# Reading a Helical Binder Against a Methyltransferase, One Substitution at a Time

The target is methylated-DNA--[protein]-cysteine S-methyltransferase from Campylobacterota.

Target sequence: MELYRDYFKSPVGLLEVVADEESILEIGLVKEVSPALTNELTALGMRWLESYFAGKPMALGLPLRPASTPFLEKVREAVMRIDFGECRSYKDIAKIVGSPKAYRAVAMAMKRNPYMIYVPCHRVVGLGGIGGYTPGVEIKKRLLEFEKCESINL

Starting binder, the first parent sequence: DEEARTQLRVLKIHLRVLRRRVARARRRGASEEAIRREIRRQYSSPEFRVALKQVKKNPELRRAYLKLMQ

This is the structural model for those sequences.
Amino acid sequence: MELYRDYFKSPVGLLEVVADEESILEIGLVKEVSPALTNELTALGMRWLESYFAGKPMALGLPLRPASTPFLEKVREAVMRIDFGECRSYKDIAKIVGSPKAYRAVAMAMKRNPYMIYVPCHRVVGLGGIGGYTPGVEIKKRLLEFEKCESINL
Amino acid sequence: DEEARTQLRVLKIHLRVLRRRVARARRRGASEEAIRREIRRQYSSPEFRVALKQVKKNPELRRAYLKLMQ
């Protein structure tokens, strides 16, 4: 299986989009560009990232690798419904996926989110504060500030 | 226009991938029920639903989608 990569210079750092021939596999922060082949999927990832950082994210259904479990798919769907500039709590997501006490499992699912920004787990916060974020809490703050998210319960 | 072309490209990729997956399943002898289940899984994915929503909003995308389904 051949892998394709491309890179987006963003206000929050260097983003890498990784794809195979069928789906985007990962969007995440990296320290440096590596020489790589690109394809139509990495190009679509670049177009979406450009639209996001222009403040007007395109409603673009990028082909993703299916989540490994039905629970993870439900969490991904619930998170993807959070609009630009809006926030939800971990508890809200747990209620939406039909497991109101499963907020720790929801938080774990978000730690394992391979699609930084595109699956917007940075928009999910705790009732007592911003919560964790795998790329770093400072980056989460910067993304929420960029989106002008006023619903942060700090 | 450029956004419509991007939306169409995304839709074409989703359908191409689905067709390849169905063809592979048939070559492996999957039952028709297993194939229908795979199609339902693809259509229920959040990212595919986003792509389909754009079809409702744009007559050009709707025409292109109908051609692809032929």
């Amino acid at each position: 299986m051949e892998l394709y990569r491309d890179y987006f210079k963003s206000p929050v750092g260097l983003l890498e989009v990784v794809a195979d021939e069928e789906s985007i596999l990962e969007i995440g922060l990296v320290k440096e560009v590596s020489p790589a082949l690109t394809n139509e999927l990495t190009a679509l990832g670049m177009r979406w990232l450009e639209s996001y950082f222009a403040g007007k994210p395109m409603a673009l259904g990028l082909p993703l690798r299916p989540a490994s479990t039905p629970f993870l798919e439900k969490v991904r769907e619930a998170v993807m419904r959070i609009d630009f500039g809006e926030c939800r709590s971990y508890k809200d997501i747990a209620k939406i996926v039909g497991s109101p006490k499963a907020y720790r499992a929801v938080a774990m699912a978000m730690k394992r989110n391979p699609y930084m920004i595109y699956v917007p787990c940075h928009r999910v916060v705790g009732l007592g504060g911003i919560g964790g974020y795998t790329p770093g809490v400072e980056i989460k703050k910067r993304l929420l500030e960029f989106e002008k998210c006023e619903s942060i319960n700090l | 226009d450029e956004e419509a072309r991007t939306q169409l490209r995304v839709l074409k990729i989703h359908l191409r991938v689905l067709r390849r997956r169905v063809a592979r399943a048939r070559r492996r002898g999957a039952s028709e029920e297993a194939i229908r289940r795979e199609i339902r899984r693809q259509y229920s994915s959040p990212e595919f639903r986003v792509a389909l929503k754009q079809v409702k909003k744009n007559p050009e995308l709707r025409r292109a989608y109908l051609k692809l389904m032929q």

Every structure and every binding effect described here was calculated by a model; none was measured at the bench.

## The middle of helix 1

What happens when three neighbors on the binder's helix 1 change together? The variant puts glutamine in place of Arg9, isoleucine in place of Val10 and histidine in place of Arg16. In the parent sequence, Arg9 sits near the like-charged Arg47 of the target, Val10 packs against the target's Leu44, Leu60 and Gly61, and Arg16 forms a salt bridge with its Glu40.

Result: computed binding goes down, and the parent sequence stays. Gln9 now rests on the target's Leu44 and Ile10 loses Gly61, while His16 finds no lasting partner. The missing salt bridge to Glu40 may contribute, but the three substitutions can't be separated.

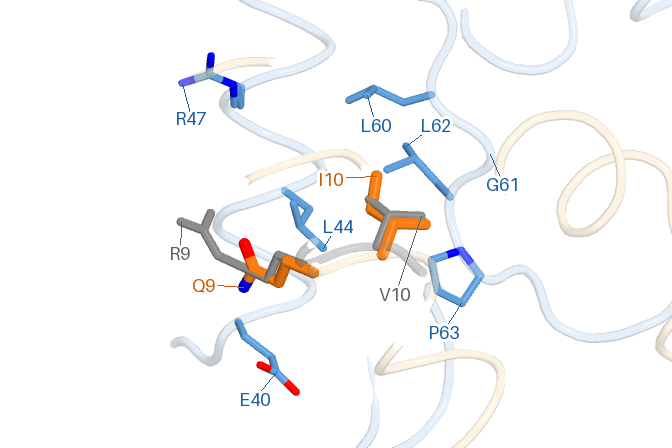
Isoleucine in place of Val10 and glutamine in place of Arg9, near target residues Leu44, Arg47, Leu60 and Gly61 (old side chains gray, new ones orange, target blue). Here and below, any dashes link polar atoms that lie close in one sampled model; only those that persist from model to model count as bonds in the text.

Can a polar side chain replace a greasy one further along helix 1? Here glutamine takes the place of Ile13, which packs on the target's Glu40, Leu41 and Pro63. Tyrosine also comes in place of Arg20, which makes only glancing contact with the target's Glu21 and Glu22.

Result: this variant is predicted to impair binding severely, so it is dropped. The model no longer settles on a dependable placement, leaving no new contacts to read. Glutamine is a poorer match for Leu41 and Pro63, a possible factor, though Tyr20 changed too.

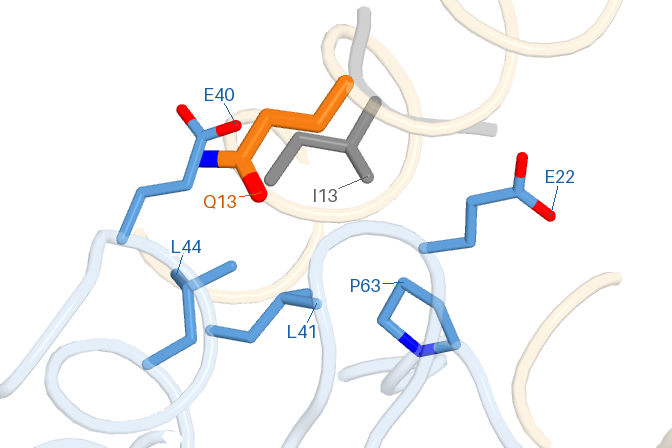
Glutamine in place of Ile13, laid onto the earlier pose beside target residues Glu40, Leu41, Leu44 and Pro63.

Would a large aromatic ring help near the start of helix 1? This variant has a single substitution, phenylalanine in place of Thr6. The threonine hydrogen-bonds to the target's Arg47 and packs on its Met58 and Leu60.

Result: binding is computed to be weaker, and Thr6 stays. Phe6 touches more of the target, reaching Leu44, Arg47, Met58 and Leu60. Yet its side chain cannot hydrogen-bond, and the binder's Glu2 loses its salt bridge with Arg47. The ring's bulk probably costs its neighbors more than it gains.

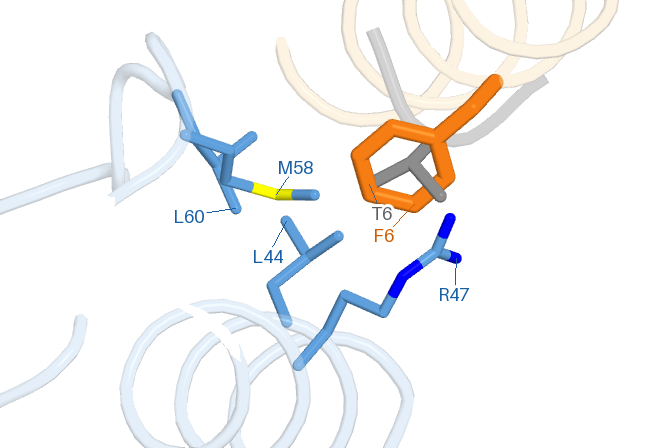
Phenylalanine in place of Thr6, with target residues Leu44, Arg47, Met58 and Leu60.

## Helix 3 at Leu60, and the far half of helix 1

Is there room for a slightly larger side chain on helix 3? The variant places isoleucine in place of Val50, which packs on the target's Leu60 and Gly61.

Result: computed binding goes up, and Ile50 joins the parent sequence. It keeps both contacts and adds the target's Ala59. Since nothing else changed, the extra greasy surface is a reasonable explanation.

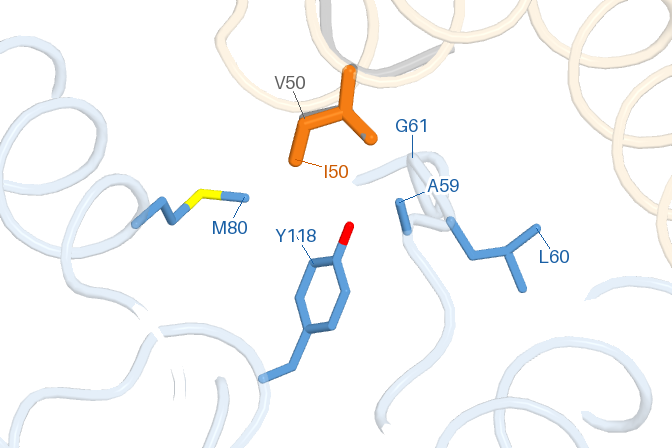
Isoleucine in place of Val50, facing target residues Ala59, Leu60 and Gly61.

Could helix 1 trade charge for grease? Methionine goes in place of Arg16, which holds the target's Glu40 in a salt bridge, and isoleucine in place of Arg20, which lies loosely near Glu21 and Glu22.

Result: a large predicted loss, and neither substitution is kept. The modelled complex has no reliable pose. Both edits remove positive charge facing acidic target residues, which plausibly hurts, but their shares are unknown.

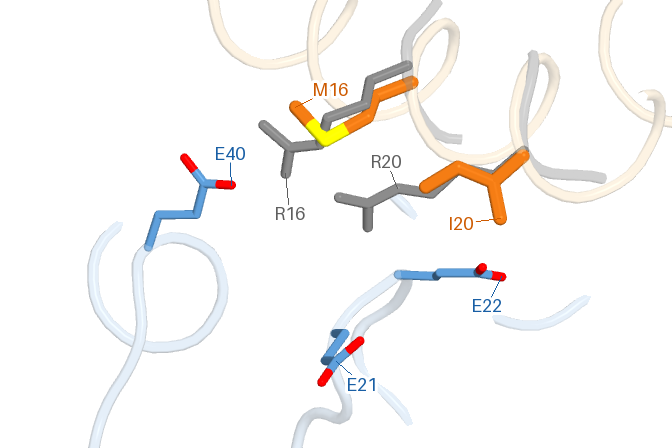
Isoleucine in place of Arg20 and methionine in place of Arg16, laid onto the earlier pose near target residues Glu21, Glu22 and Glu40.

What if a charge is also reversed on helix 3? This variant combines valine in place of Arg16, tyrosine in place of Arg20 and lysine in place of Glu47. That glutamate packs on the target's Gly61, Leu62 and Leu64 but sits close to its Glu73, a like charge.

Result: binding is again predicted to fall sharply, and the parent sequence is unchanged. With no trustworthy pose, the effect of Lys47 cannot be judged. Losing the arginine that pairs with Glu40 is one candidate cause.

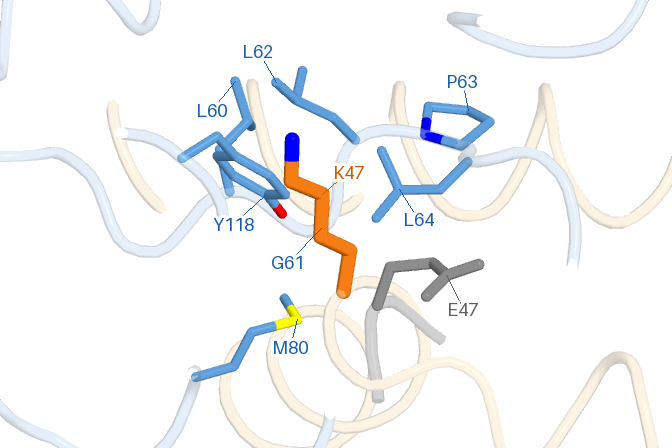
Lysine in place of Glu47, laid onto the earlier pose near target residues Gly61, Leu62 and Leu64.

Does helix 1 tolerate losing three arginines? Histidine replaces Arg16, tyrosine comes in place of Arg20 and glutamine in place of Arg24. Before the change, Arg16 pairs with the target's Glu40 and Arg24 with its Glu22, while Arg20 adds little.

Result: the model expects weaker binding, so the arginines remain. His16 and Gln24 hold nothing steadily, and Tyr20 only grazes Glu22. The binder's Arg9 does pick up a salt bridge with Glu40, but that apparently does not repay the lost positive charge.

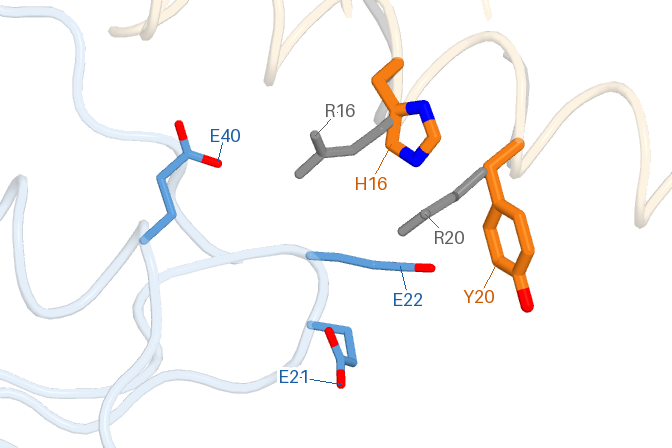
Tyrosine in place of Arg20 and histidine in place of Arg16, near target residues Glu21, Glu22 and Glu40.

If isoleucine can replace valine at position 50, can it do so on helix 1? The variant has isoleucine in place of Val17, which packs on the target's Glu22.

Result: computed binding drops. Val17 is retained. Ile17 still meets Glu22 and adds Pro63, but the binder's Ile13 gives up that same proline. The larger side chain may simply displace a neighbor's contact.

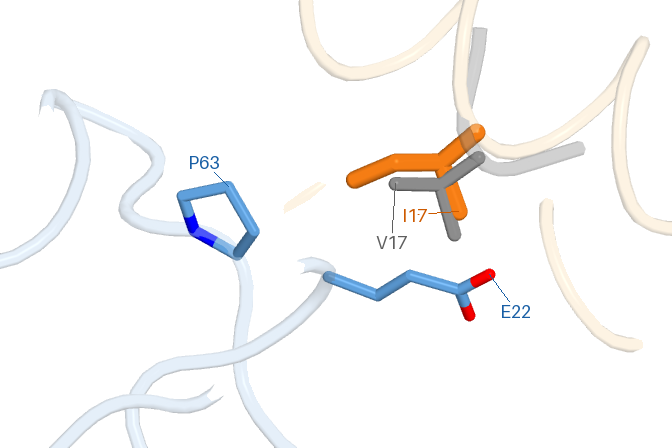
Isoleucine in place of Val17, beside target residues Glu22 and Pro63.

## Helix 3 beside Arg76 and Glu77

How much do two outlying arginines matter? Proline comes in place of Arg24, which pairs with the target's Glu22, and tyrosine in place of Arg49 on helix 3. Arg49 forms a salt bridge with the target's Glu77, although Arg81 is a like charge nearby.

Result: the variant is predicted to impair binding and is set aside. Neither new residue keeps a steady contact. The binder's Arg20 gains Glu22 while its Arg21 loses it. Two forfeited charge pairs fit the decline, but proline's tendency to disrupt helices could also play a part.

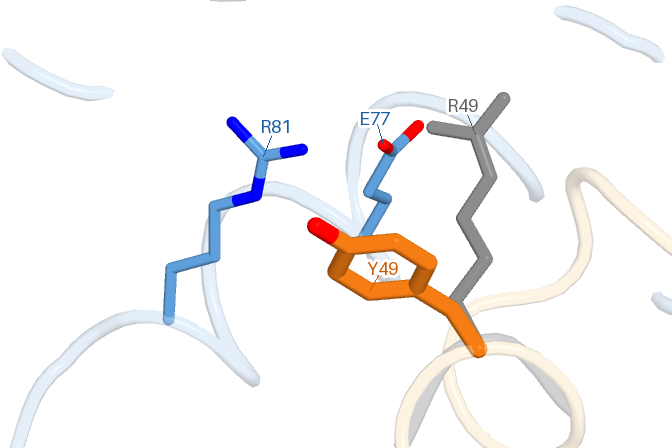
Tyrosine in place of Arg49, with target residues Glu77 and Arg81.

Can lysine reach the acidic residue at the start of helix 3? Here lysine is in place of Pro46, which packs on the target's Arg76, Glu77 and Met80.

Result: computed binding goes down, and Pro46 stays. Lys46 keeps only Glu77, and the binder's Arg49 loses its salt bridge to that residue. A positive charge beside the target's Arg76 is probably unwelcome.

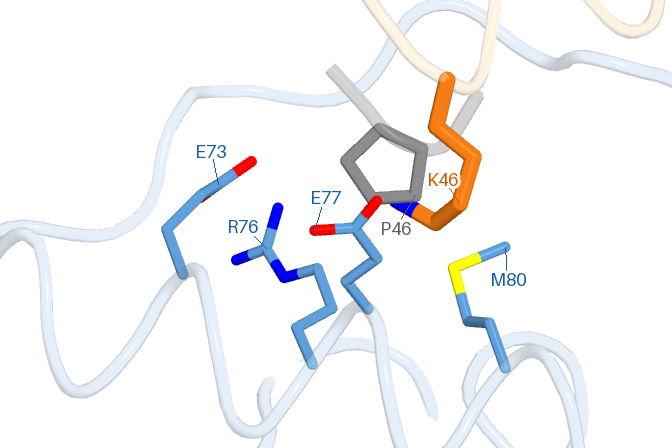
Lysine in place of Pro46, near target residues Arg76, Glu77 and Met80.

What does an aromatic residue do at position 47? Tyrosine in place of Glu47 is joined by lysine in place of His14 and lysine in place of Arg24. His14 hydrogen-bonds to the backbone of the target's Gly61 and packs on Pro63; Glu47 and Arg24 have the contacts already described.

Result: there is no real change in predicted binding, and the parent sequence is kept. Lys14 preserves both of histidine's contacts, and Tyr47 spreads over the target's Ala59, Leu60, Gly61 and Met80. Lys24 loses Glu22. Gains and losses appear to offset each other.

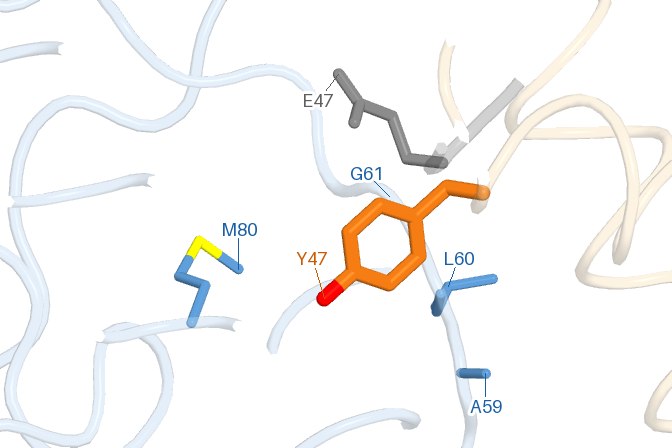
Tyrosine in place of Glu47, with the old binder laid onto the new pose, near target residues Ala59, Leu60, Gly61 and Met80.

Would flexible grease at 46 and no side chain at 47 suit this surface? The variant carries methionine in place of Pro46 and glycine in place of Glu47. The proline touches Arg76, Glu77 and Met80 of the target; the glutamate packs near Gly61, Leu62 and Leu64 but close to the acidic Glu73.

Result: the pair is predicted to improve binding, and both enter the parent sequence. Met46 keeps all three of proline's contacts, while Gly47 barely meets the target. The binder's Arg20 now pairs with Glu21. Removing a negative charge near Glu73 may help, though the two substitutions were not tested apart.

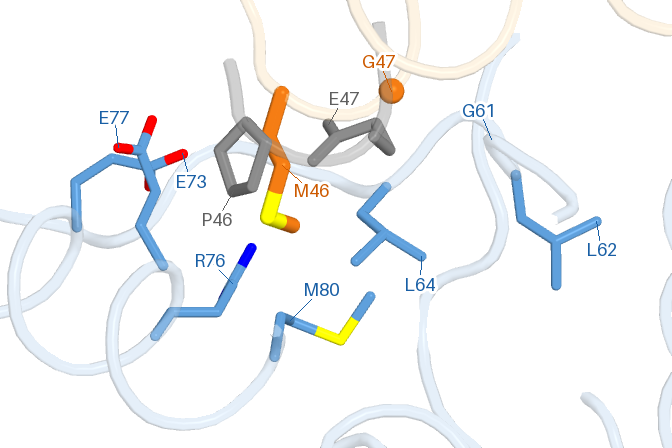
Methionine in place of Pro46 and glycine in place of Glu47, near target residues Glu73, Arg76, Glu77 and Met80.

## Helix 1 from Glu2 to Val17

Can the greasy stripe of helix 1 be rearranged? This variant has leucine in place of Arg9, methionine in place of Val10 and lysine in place of Ile13. Arg9 lies lightly against the target's Glu40 and Leu44, Val10 covers Leu44, Leu60 and Gly61, and Ile13 packs on Glu40, Leu41 and Leu44.

Result: weaker binding is computed, and none of the three is adopted. Met10 reaches further, to Leu62 and Pro63, and Lys13 hydrogen-bonds to the backbone of Glu21. But the binder's Arg20 loses its salt bridge with Glu21. Wider contact is evidently not enough here, and no single edit can be blamed.

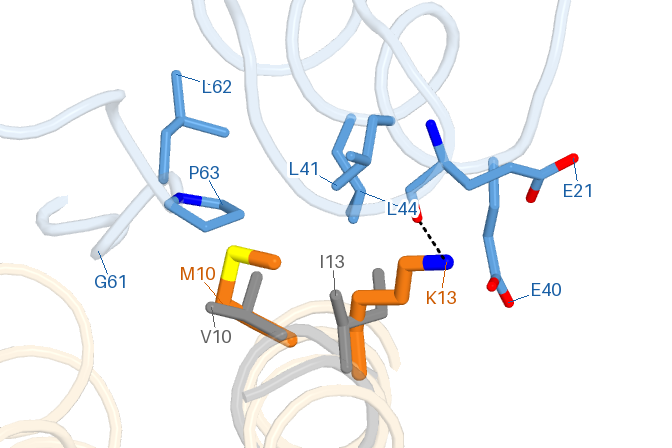
Methionine in place of Val10 and lysine in place of Ile13, among target residues Glu21, Leu41, Leu44, Leu62 and Pro63.

Does the length of the acid at position 2 matter? Aspartate goes in place of Glu2, which forms a salt bridge with the target's Arg47.

Result: predicted binding holds level, so Glu2 remains. Asp2 makes the same salt bridge, suggesting that the negative charge matters more than the side chain's length.

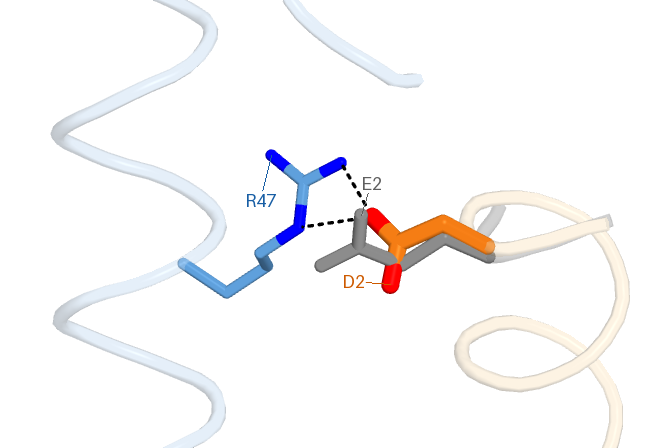
Aspartate in place of Glu2, facing target residue Arg47.

Can position 17 accept a polar ring? Histidine is tested in place of Val17, which packs on the target's Glu22.

Result: computed binding barely moves, and valine is kept. His17 still packs on Glu22 and adds a hydrogen bond to its backbone, while the binder's Arg20 and Gln54 lose contacts with Glu21 and Ala59. These shifts may cancel.

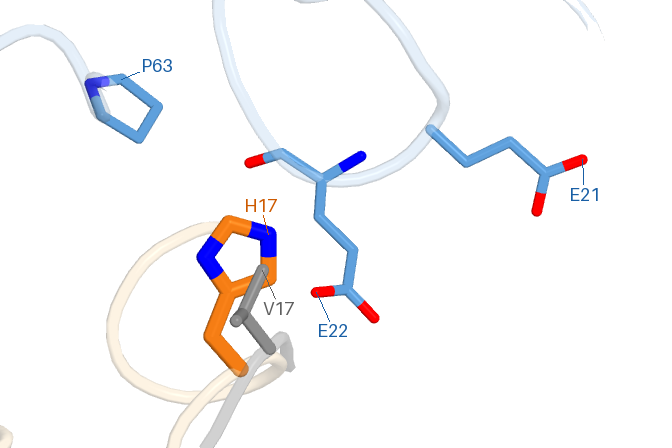
Histidine in place of Val17, near target residues Glu21, Glu22 and Pro63.

How important is the hydrogen bond at position 7? Arginine comes in place of Gln7, whose side chain bonds to the backbone of the target's Ala59.

Result: the prediction is essentially unchanged, and Gln7 stays. Arg7 only brushes Met58, Ala59 and Leu60. Losing the hydrogen bond has little visible cost, so it probably contributes modestly in this model.

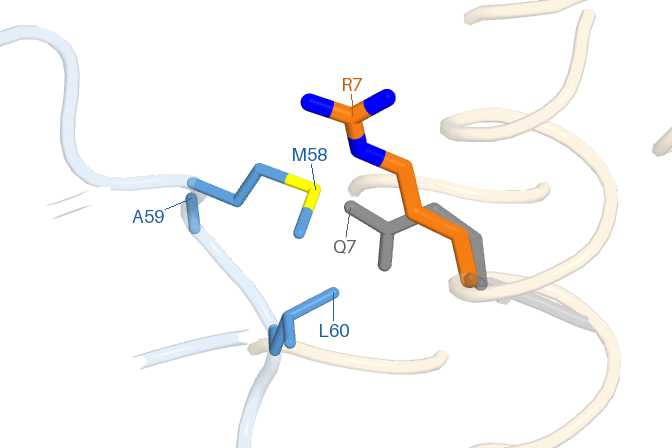
Arginine in place of Gln7, near target residues Met58, Ala59 and Leu60.

## Across helices 1 and 3

What if charge and bulk shift on both helices? The variant combines arginine in place of Glu2, phenylalanine in place of His14 and arginine in place of Ile50. The parent residues pair with the target's Arg47, hydrogen-bond to Gly61 while packing on Pro63, and pack on Leu60 and Gly61, respectively.

Result: a steep fall in computed binding, with nothing carried forward. Arg2 faces the like-charged Arg47, Phe14 keeps only Pro63, and Arg50 just skims Leu60, Gly61 and Met80. Charge repulsion and a charged group on greasy surface both fit, but the edits came together.

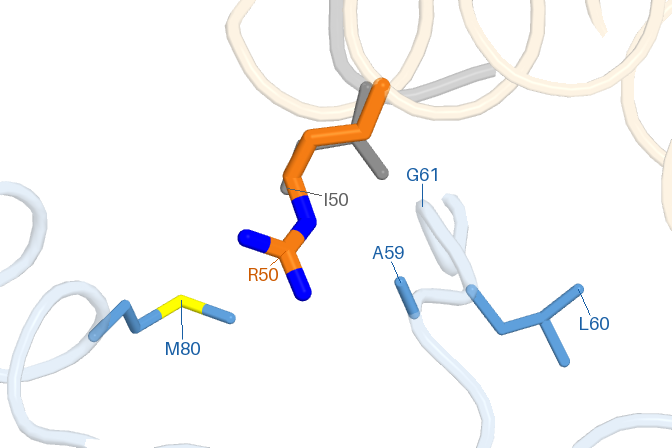
Arginine in place of Ile50, near target residues Ala59, Leu60, Gly61 and Met80.

Does position 13 need its large side chain? Alanine in place of Ile13 comes with tryptophan in place of Leu8 and alanine in place of Gln42 on helix 2. Ile13 packs on the target's Glu40, Leu41 and Leu44; Leu8 and Gln42 touch nothing steadily.

Result: computed binding goes up, and all three substitutions are carried forward. Ala13 makes only light contact, and Trp8 and Ala42 make none that lasts. The binder's Arg9 now forms a salt bridge with Glu40 and packs on Leu44, while Arg16 releases Glu40. A smaller residue at 13 may give Arg9 room, but the contacts cannot divide the credit.

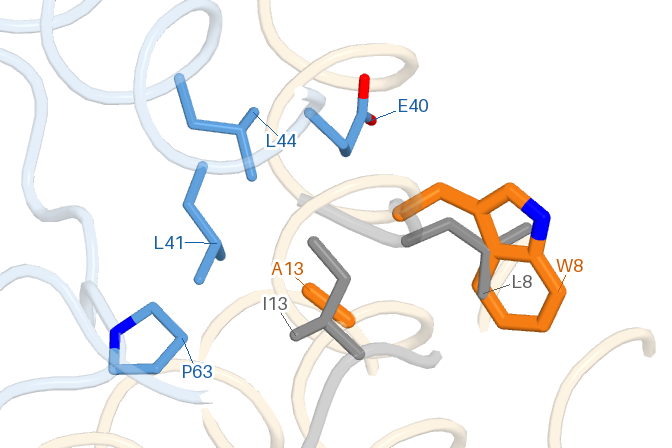
Alanine in place of Ile13 and tryptophan in place of Leu8, near target residues Glu40, Leu41, Leu44 and Pro63.

Can histidine serve at position 7? It comes in place of Gln7, which bonds to Ala59's backbone and packs on the target's Leu60, together with leucine in place of Glu38, a helix 2 residue with no steady contact.

Result: predicted binding stays about where it was, and the parent sequence stands. His7 keeps Leu60 but not the hydrogen bond, and the binder's Arg49 loses Glu77. Nothing in the contacts shows a clear offsetting gain.

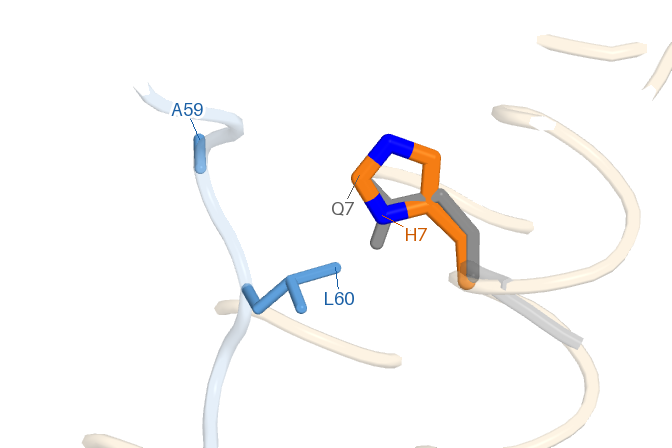
Histidine in place of Gln7, beside target residues Ala59 and Leu60.

The best design overall is therefore the parent sequence with Trp8, Ala13, Ala42, Met46, Gly47 and Ile50, predicted to bind far better than the starting binder.

Final sequence: DEEARTQWRVLKAHLRVLRRRVARARRRGASEEAIRREIRRAYSSMGFRIALKQVKKNPELRRAYLKLMQ

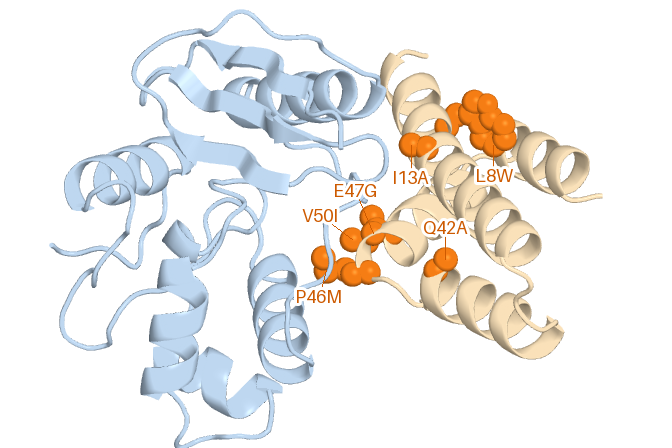
The whole final complex, target pale blue and binder pale orange, with side chains that differ from the start shown as orange spheres.

## What this target wants from a binder

The predictions favor a greasy center flanked by matched charges. Helix 3 offers the clearest lesson: isoleucine at 50 suits the target's Leu60 and Gly61, improving on valine by itself. Arginine there appears in a variant that does much worse, though in company. At 46, an uncharged side chain that covers Arg76, Glu77 and Met80 is favored; lysine alone does worse. Position 47 seems to need no side chain.

On helix 1, an acid at position 2 answers Arg47, and either length will do. Arginines at 9, 16, 20 and 21 face the acidic Glu21, Glu22 and Glu40. Every variant that replaces Arg16 or Arg20 does worse, but always with other changes. Arg24 looks less critical, since lysine there accompanies an unchanged prediction.

Size needs care. Thr6 is better left small, and Val17 accepts histidine but not isoleucine. Val10 outlasts both larger replacements, each tested in a group. Position 13 can be as small as alanine, while its polar replacements appear only in weaker variants. Position 7 is forgiving.

What to avoid, then, is positive charge beside Arg47 or Arg76, loss of the arginines facing the acidic residues, and extra bulk that dislodges a neighbor. More contacts alone do not guarantee a better prediction.